Q: The target is proteasome subunit beta type-2 from Oryza: MECVIGVVGRDFAVVAADTSAVQSILVHKTDEDKVMVLDSHKLMGASGEPGDRVQFTEFIQKNLHLYQFRNNIPLSTAATANFTRGELATALRKNPYYVNVLLAGYDSDVGASLYYIDYIATFHKIEKGAFGYGSYFCLSLMDKLYRPDMSVEEAVDLVDKCIKEIRLRLVVAPQNFIIKIVDKEGAREYARRAYTDSPPEAATSEAATVAA

The starting minibinder is: SSRRSRNEDFMAQVRKKISKKLDEGDDIKKYFKLLDRLSDLEKEYEESGDDAIIDEVKEIYEELN

This is the structural model for those sequences.
């Protein structure tokens, strides 16, 4: 199972993803970073076919690096989103990439932004979103709790609640998540979350029932 | 004031217009190619100061309209 979560706050965006790589029914890897730093102020969280996901995100990153090298300025988040959509649309005509992405960035003129782009080149500028199996639980929770202009602490708390909901609802839940942030200071890792599936101590201990 | 300063301002105006087109999302590959071409011309102008380069920048400007 995989999940990618994105949230826009007051002057930042957060992208989080689980670290498992699954192909069909096999768990391939448990520490794969699905949130790529595209450049100094852009993050791309990707979900889908693992080979396509890696190939596509690296392709986008390399093209952005080439344009920045040639032009000596970074592209805007909006221009990057349009480029990404264009490449997915072109691939549909020949050999599709089966990849969905959340693109987050910070631009000095407009602030933080988040884009939803799926493999059929559906394109939306959004404030919150998710991809993957756990996304249904995340979207439901975000619909209830999301507010514009959230602080970093509030947005990360919302992401943590989404992760908790995924882990509560899924029989085989991801154990590790990476959370990255982008703001005026740039794109960087914010936190890693690691969980154990061991039963609570109270569930295996008589001590929890001693009070009376 | 100087011809060089006015030419540099013109190139900056053209770059800003290309950037706006990229944000709008139509013909995205066309505008990325124009951006690459403009960047090469800006480097050549910085090194040579050759005003013939500005004629090529004007061609880009016309393609944006």
């Amino acid at each position: 199972m995989e999940c990618v979560i994105g949230v826009v706050g007051r002057d930042f965006a957060v992208v989080a993803a689980d670290t498992s790589a699954v192909q069909s029914i096999l768990v391939h890897k448990t520490d794969e970073d699905k949130v790529m730093v595209l450049d100094s102020h852009k993050l791309m969280g990707a979900s889908g076919e693992p080979g396509d996901r890696v190939q596509f995100t690296e392709f986008i990153q390399k093209n952005l690096h080439l344009y920045q090298f040639r032009n000596n300025i970074p592209l805007s988040t909006a221009a990057t989103a349009n480029f990404t959509r264009g490449e997915l649309a072109t691939a549909l005509r020949k050999n599709p990439y089966y990849v969905n992405v959340l693109l987050a960035g910070y631009d000095s003129d407009v602030g933080a932004s988040l884009y939803y782009i799926d493999y059929i080149a559906t394109f939306h500028k959004i404030e919150k979103g998710a991809f993957g199996y756990g996304s249904y639980f995340c979207l439901s929770l975000m619909d209830k709790l999301y507010r514009p202009d959230m602080s970093v602490e509030e947005a990360v708390d919302l992401v943590d609640k989404c992760i908790k909901e995924i882990r509560l609802r899924l029989v085989v839940a991801p154990q590790n998540f990476i959370i990255k942030i982008v703001d005026k200071e740039g794109a960087r890792e914010y936190a890693r979350r690691a969980y154990t599936d061991s039963p609570p101590e109270a569930a295996t201990s008589e001590a929890a029932t001693v009070a009376a | 004031s100087s011809r060089r300063s006015r030419n540099e301002d013109f190139m900056a105006q053209v770059r800003k217009k290309i950037s706006k087109k990229l944000d709008e999302g139509d013909d995205i590959k066309k505008y990325f190619k124009l951006l690459d071409r403009l960047s090469d011309l800006e480097k050549e102008y910085e090194e040579s100061g050759d005003d013939a380069i500005i004629d090529e920048v004007k061609e880009i400007y016309e393609e944006l309209n």

A: Every structure and outcome here is a computed prediction, with no experiment to confirm it.

Q: In the first step, how do L35R and D36P alter the binder's interaction with the target?

A: They leave the predicted interaction about the same, and the starting design remains the baseline. In the binder's second helix, L35 rests against target N71, while D36 forms a salt bridge with target R70. Proline removes that charge and tends to disrupt helices, but the variant cannot be placed reliably, so contacts don't explain the tie.

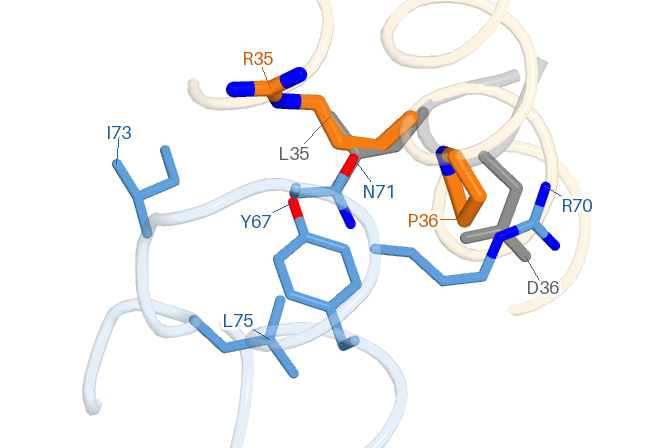
L35R and D36P near target Y67, R70 and N71, with old side chains gray, new ones orange and target residues blue. Here and below, any dashes link polar atoms that lie close in one sampled model; some don't hold up in repeat predictions, and the text doesn't count them.

Q: Do L35K and D36E reduce affinity?

A: Yes, predicted affinity decreases, so the baseline stays. Glutamate keeps the charge that pairs with target R70 but lengthens the side chain, and lysine puts a positive charge where leucine meets target N71. The binding arrangement is uncertain, leaving it unclear why this pair fares worse than the previous one.

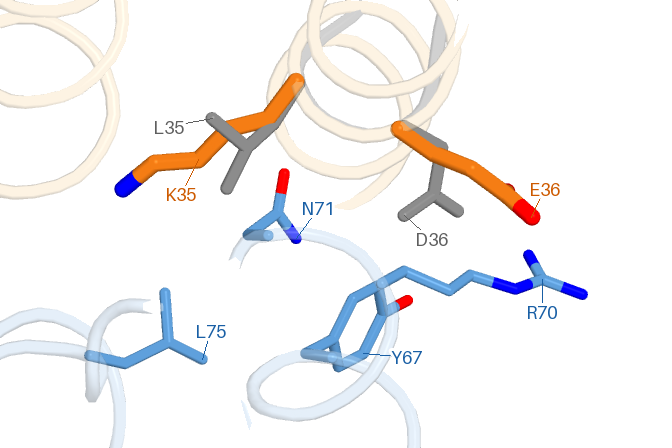
L35K and D36E laid onto the baseline pose, beside target Y67, R70 and N71.

Q: Is binding stronger or weaker with D23E?

A: Weaker, by prediction, and the edit is dropped. D23, in the binder's first helix, hydrogen-bonds to target S76, touches target A78 and has a backbone hydrogen bond with target N82. No dependable pose emerges for glutamate. Since the charge is unchanged, aspartate's shorter reach probably matters.

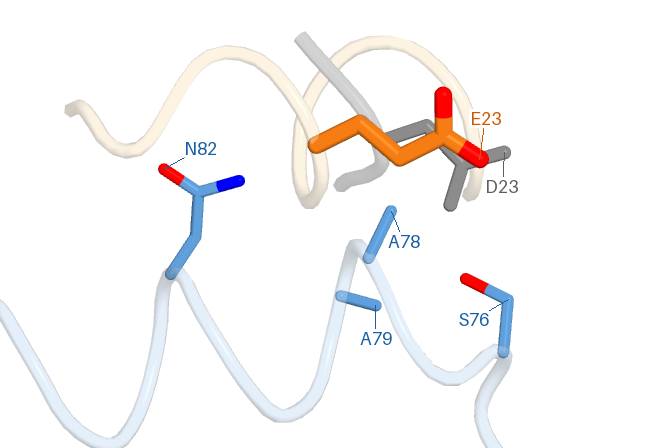
D23E beside target S76, A78, A79 and N82.

Q: What do K29Y and E56K do to the interaction?

A: The modelled interaction is greatly enhanced, and both edits enter the baseline. In the second helix, K29 gives up a salt bridge to target E87 and a hydrogen bond to target T90. Tyrosine instead lies against target F83 and E87 and hydrogen-bonds to E87, offering a broad ring as well as polar bonding. Position 56, in the third helix, has no lasting contact either way, so tyrosine is the likelier cause, though it isn't tested alone.

The binder also shifts. Its R15 reaches the backbone of target R70 and N71, while its L22 and I28 let go of target N82, and its D23 leaves target A78.

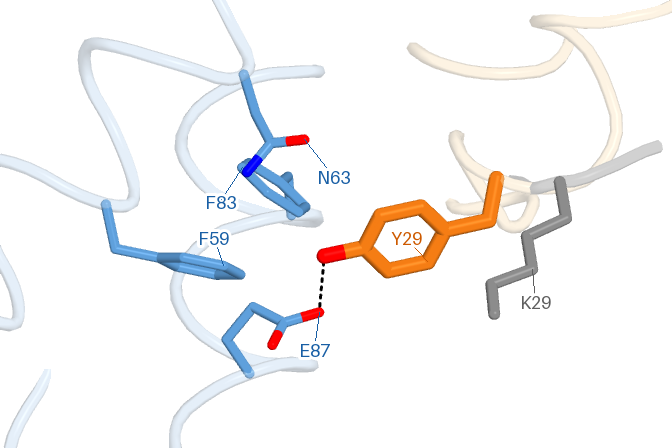
K29Y near target F83 and E87, with the old binder laid onto the new pose.

Q: Does affinity fall with K16V and L22Y?

A: Yes, predicted affinity falls sharply, and neither is kept. In the first helix, K16 only grazes target I73, whereas L22 sits against target Y67 and L75. Tyrosine may be too bulky there, but with paired edits and no trustworthy pose, that is a guess.

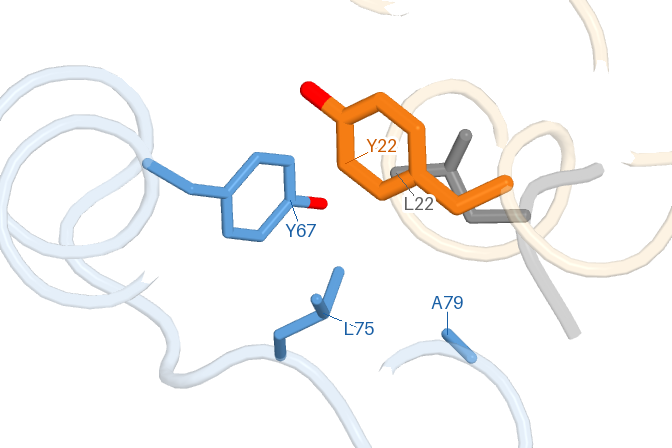
L22Y laid onto the baseline pose, near target Y67, L75 and A79.

Q: Which word fits binding with Q13K and F32M: stronger or weaker?

A: Stronger, as computed, and this becomes the baseline. Binder position 13 makes no consistent contact before or after. F32 lies against target L66 and Y67, while methionine meets target Y67 and F83; a flexible, nonpolar chain may fit these aromatic residues more easily. The pose moves again, restoring the contacts of binder L22 and I28 with target N82, and of binder D23 with target A78. Binder R15 loses its hydrogen bonds to target R70 and N71.

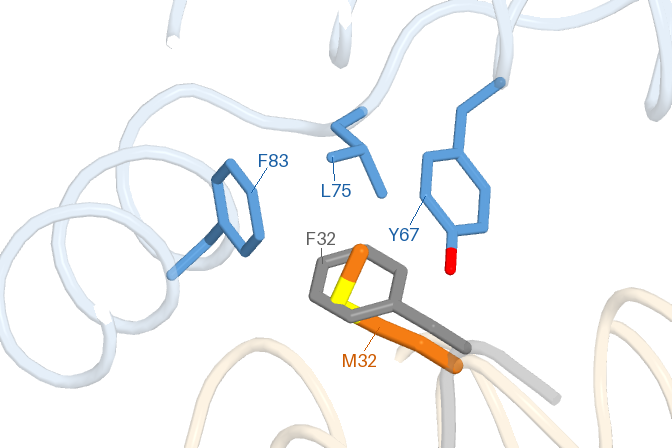
F32M among target Y67, L75 and F83, with the old binder laid onto the new pose.

Q: How does L35M alter the interaction?

A: The predicted interaction is greatly enhanced, and the edit carries forward. Leucine touches target N71; methionine keeps that contact and extends to target Y67. This gain belongs to a single edit, plausibly because the longer, unbranched chain can reach the ring. It comes even though binder D23 now sits near target D109, another negative charge.

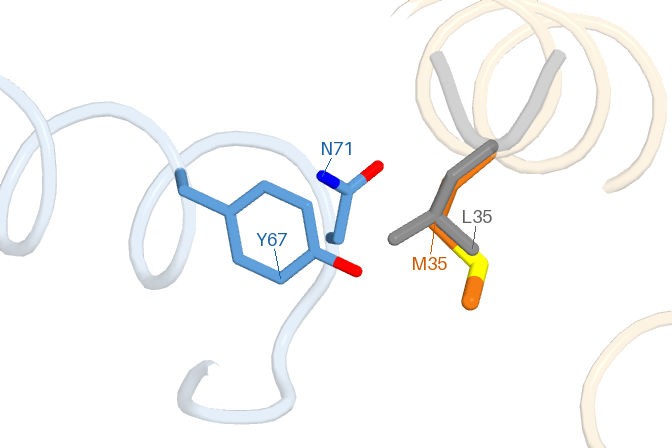
L35M beside target Y67 and N71.

Q: Do R15Y and E24I lower affinity?

A: Yes, affinity is expected to decrease, so the baseline holds. Binder R15 brushes target N71 and I73, while tyrosine brushes only I73. Binder position 24 skims target N82 with either side chain. Such faint contacts explain little, though these peripheral positions may suit charged residues better than hydrophobic ones.

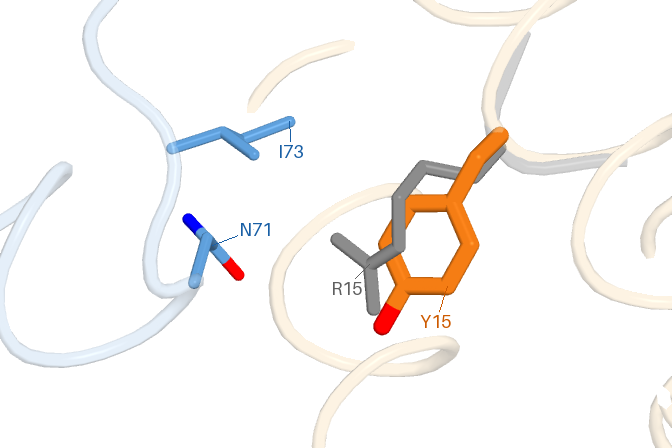
R15Y near target N71 and I73.

Q: With L22I and I28M, is binding stronger or weaker?

A: Much weaker in the prediction, and both are discarded. Binder position 22 gains contact with target Y67 but loses its backbone hydrogen bond to target N82. Methionine at 28 retains isoleucine's contacts with target N82 and F83 and adds A79. Meanwhile, binder Y29 loses its packing against target E87 and its bond to that residue's backbone. The added contacts apparently cannot offset these losses.

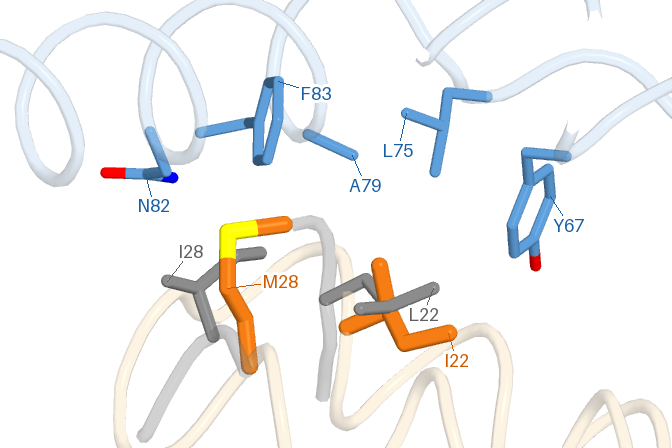
L22I and I28M with target Y67, A79, N82 and F83.

Q: What effect does D26K have on the interaction?

A: It leaves the computed interaction essentially unaltered, and the baseline keeps D26. Neither side chain at this binder loop position steadily engages the target, which probably explains why reversing the charge matters so little.

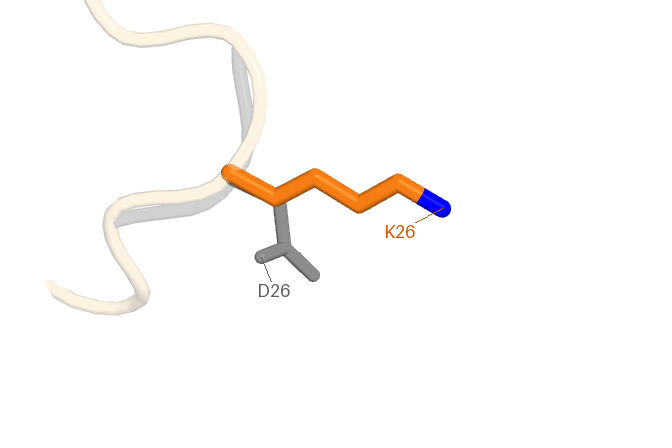
D26K, with no target residue close enough to be drawn.

Q: Do S19Q and L22E reduce affinity?

A: No, predicted affinity increases, and both join the baseline. Glutamine at 19 reaches target I73, where serine has no regular partner. Glutamate at 22 preserves the backbone hydrogen bond to target N82, and both leans on and hydrogen-bonds to target Y67. A carboxylate is a natural partner for a tyrosine hydroxyl, although either edit could supply the gain. Binder I28 also picks up target A79, and binder M32 picks up target L75.

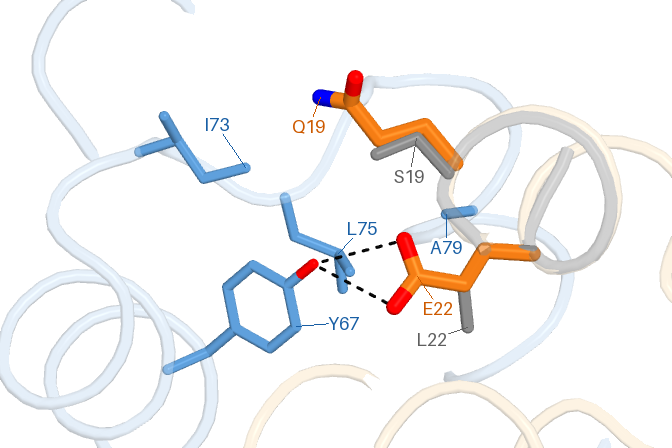
S19Q and L22E near target Y67, I73 and L75.

Q: Stronger or weaker binding for E24Q?

A: Neither; predicted binding is about equal, and the baseline is unchanged. Both side chains make only glancing contact with target N82, so the negative charge here seems dispensable.

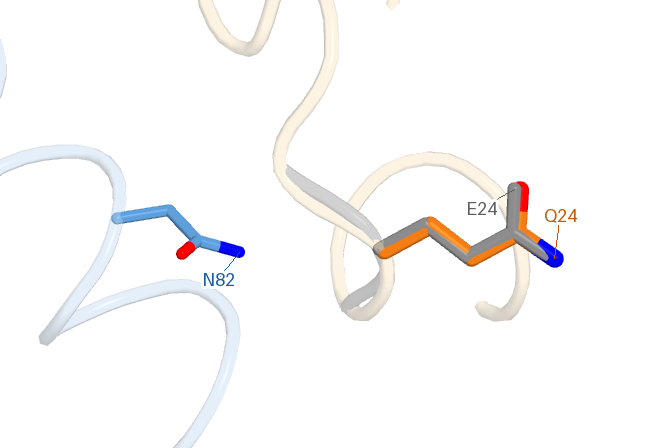
E24Q beside target N82.

Q: How do D23K and Y29F change the interaction?

A: The modelled interaction is greatly diminished, and neither edit stays. Lysine replaces the short acid that bonds to target S76, and any attraction to target D109 fails to rescue the pair. Phenylalanine keeps the ring that, in the baseline, covers target F83, G86 and E87, but lacks the hydroxyl for bonding to E87. Either loss could matter, and the variant's placement is too uncertain to tell.

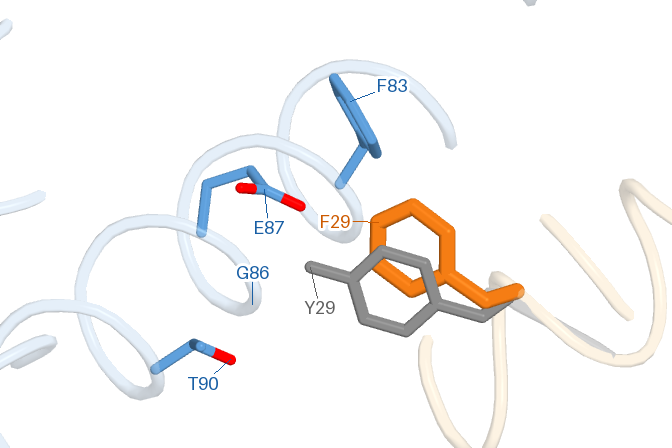
Y29F laid onto the baseline pose, near target F83, G86, E87 and T90.

Q: Is affinity reduced by M32F and S39N?

A: Yes, computed affinity drops steeply, so the baseline stands. The immediate partners don't explain it: binder position 32 still meets target Y67, L75 and F83, and position 39 still touches and hydrogen-bonds to target N71. However, the binder shifts, separating its R15 from target I73 and its D23 from target D109, and breaking its E22 backbone bond to target N82. The bulkier replacements may keep their partners at the expense of the overall fit.

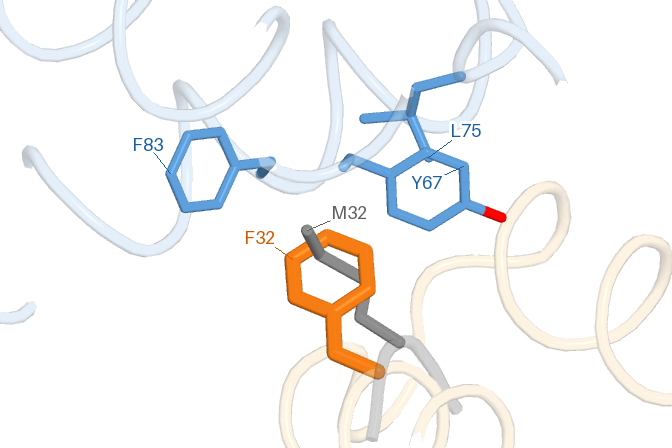
M32F among target Y67, L75 and F83.

Q: Would you call binding with D23P and E24Q stronger or weaker?

A: Much weaker, as predicted, and the pair is set aside. Proline at 23 hardly reaches target S76, A78 and N82, losing aspartate's hydrogen bonds, and glutamine at 24 has no stable contact. Because E24Q alone changes little, D23P is the likely cause, perhaps also by distorting the first helix.

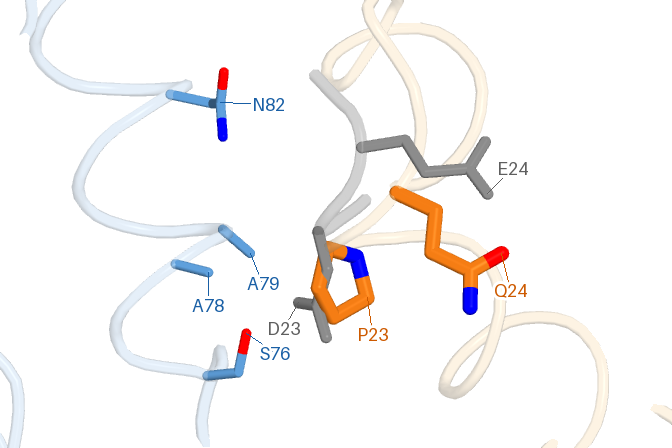
D23P and E24Q beside target S76, A78, A79 and N82.

Q: Which design comes out best overall?

A: The one carrying Q13K, S19Q, L22E, K29Y, F32M, L35M and E56K. It is predicted to bind far better than the start, with a confidently modelled interface. Its sequence is: SSRRSRNEDFMAKVRKKIQKKEDEGDDIYKYMKLMDRLSDLEKEYEESGDDAIIDKVKEIYEELN

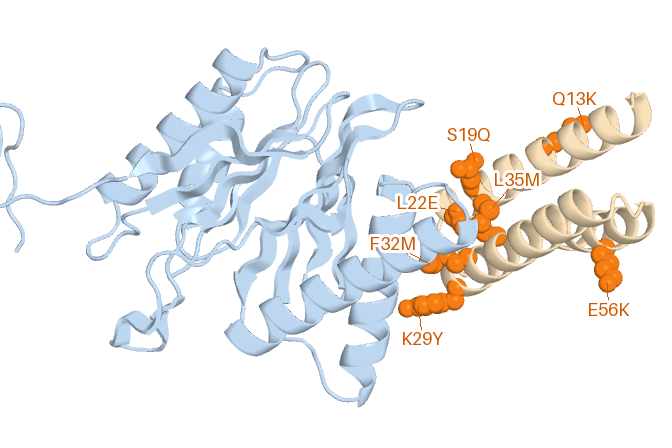
The final complex, with the target pale blue, the binder pale orange and side chains that differ from the start as orange spheres.

Q: What does this target want from a binder?

A: The predictions favor flexible nonpolar packing around target Y67 and F83, bordered by hydrogen bonds. On the binder's second helix, that means methionines at 32 and 35, isoleucine at 28, and tyrosine at 29 to bond with target E87. Binder D36 pairs with target R70, and the small binder S39 bonds to target N71. On the first helix, they favor a short aspartate at 23 for target S76, glutamate at 22 for target Y67, and long polar side chains at 15 and 19 against target I73.

They argue against lengthening binder residue 23 or making it proline, and against disturbing the backbone bonds to target N82. Tyrosine or isoleucine at binder position 22 and phenylalanine at 29 or 32 also look unfavorable, though that evidence comes only from paired edits.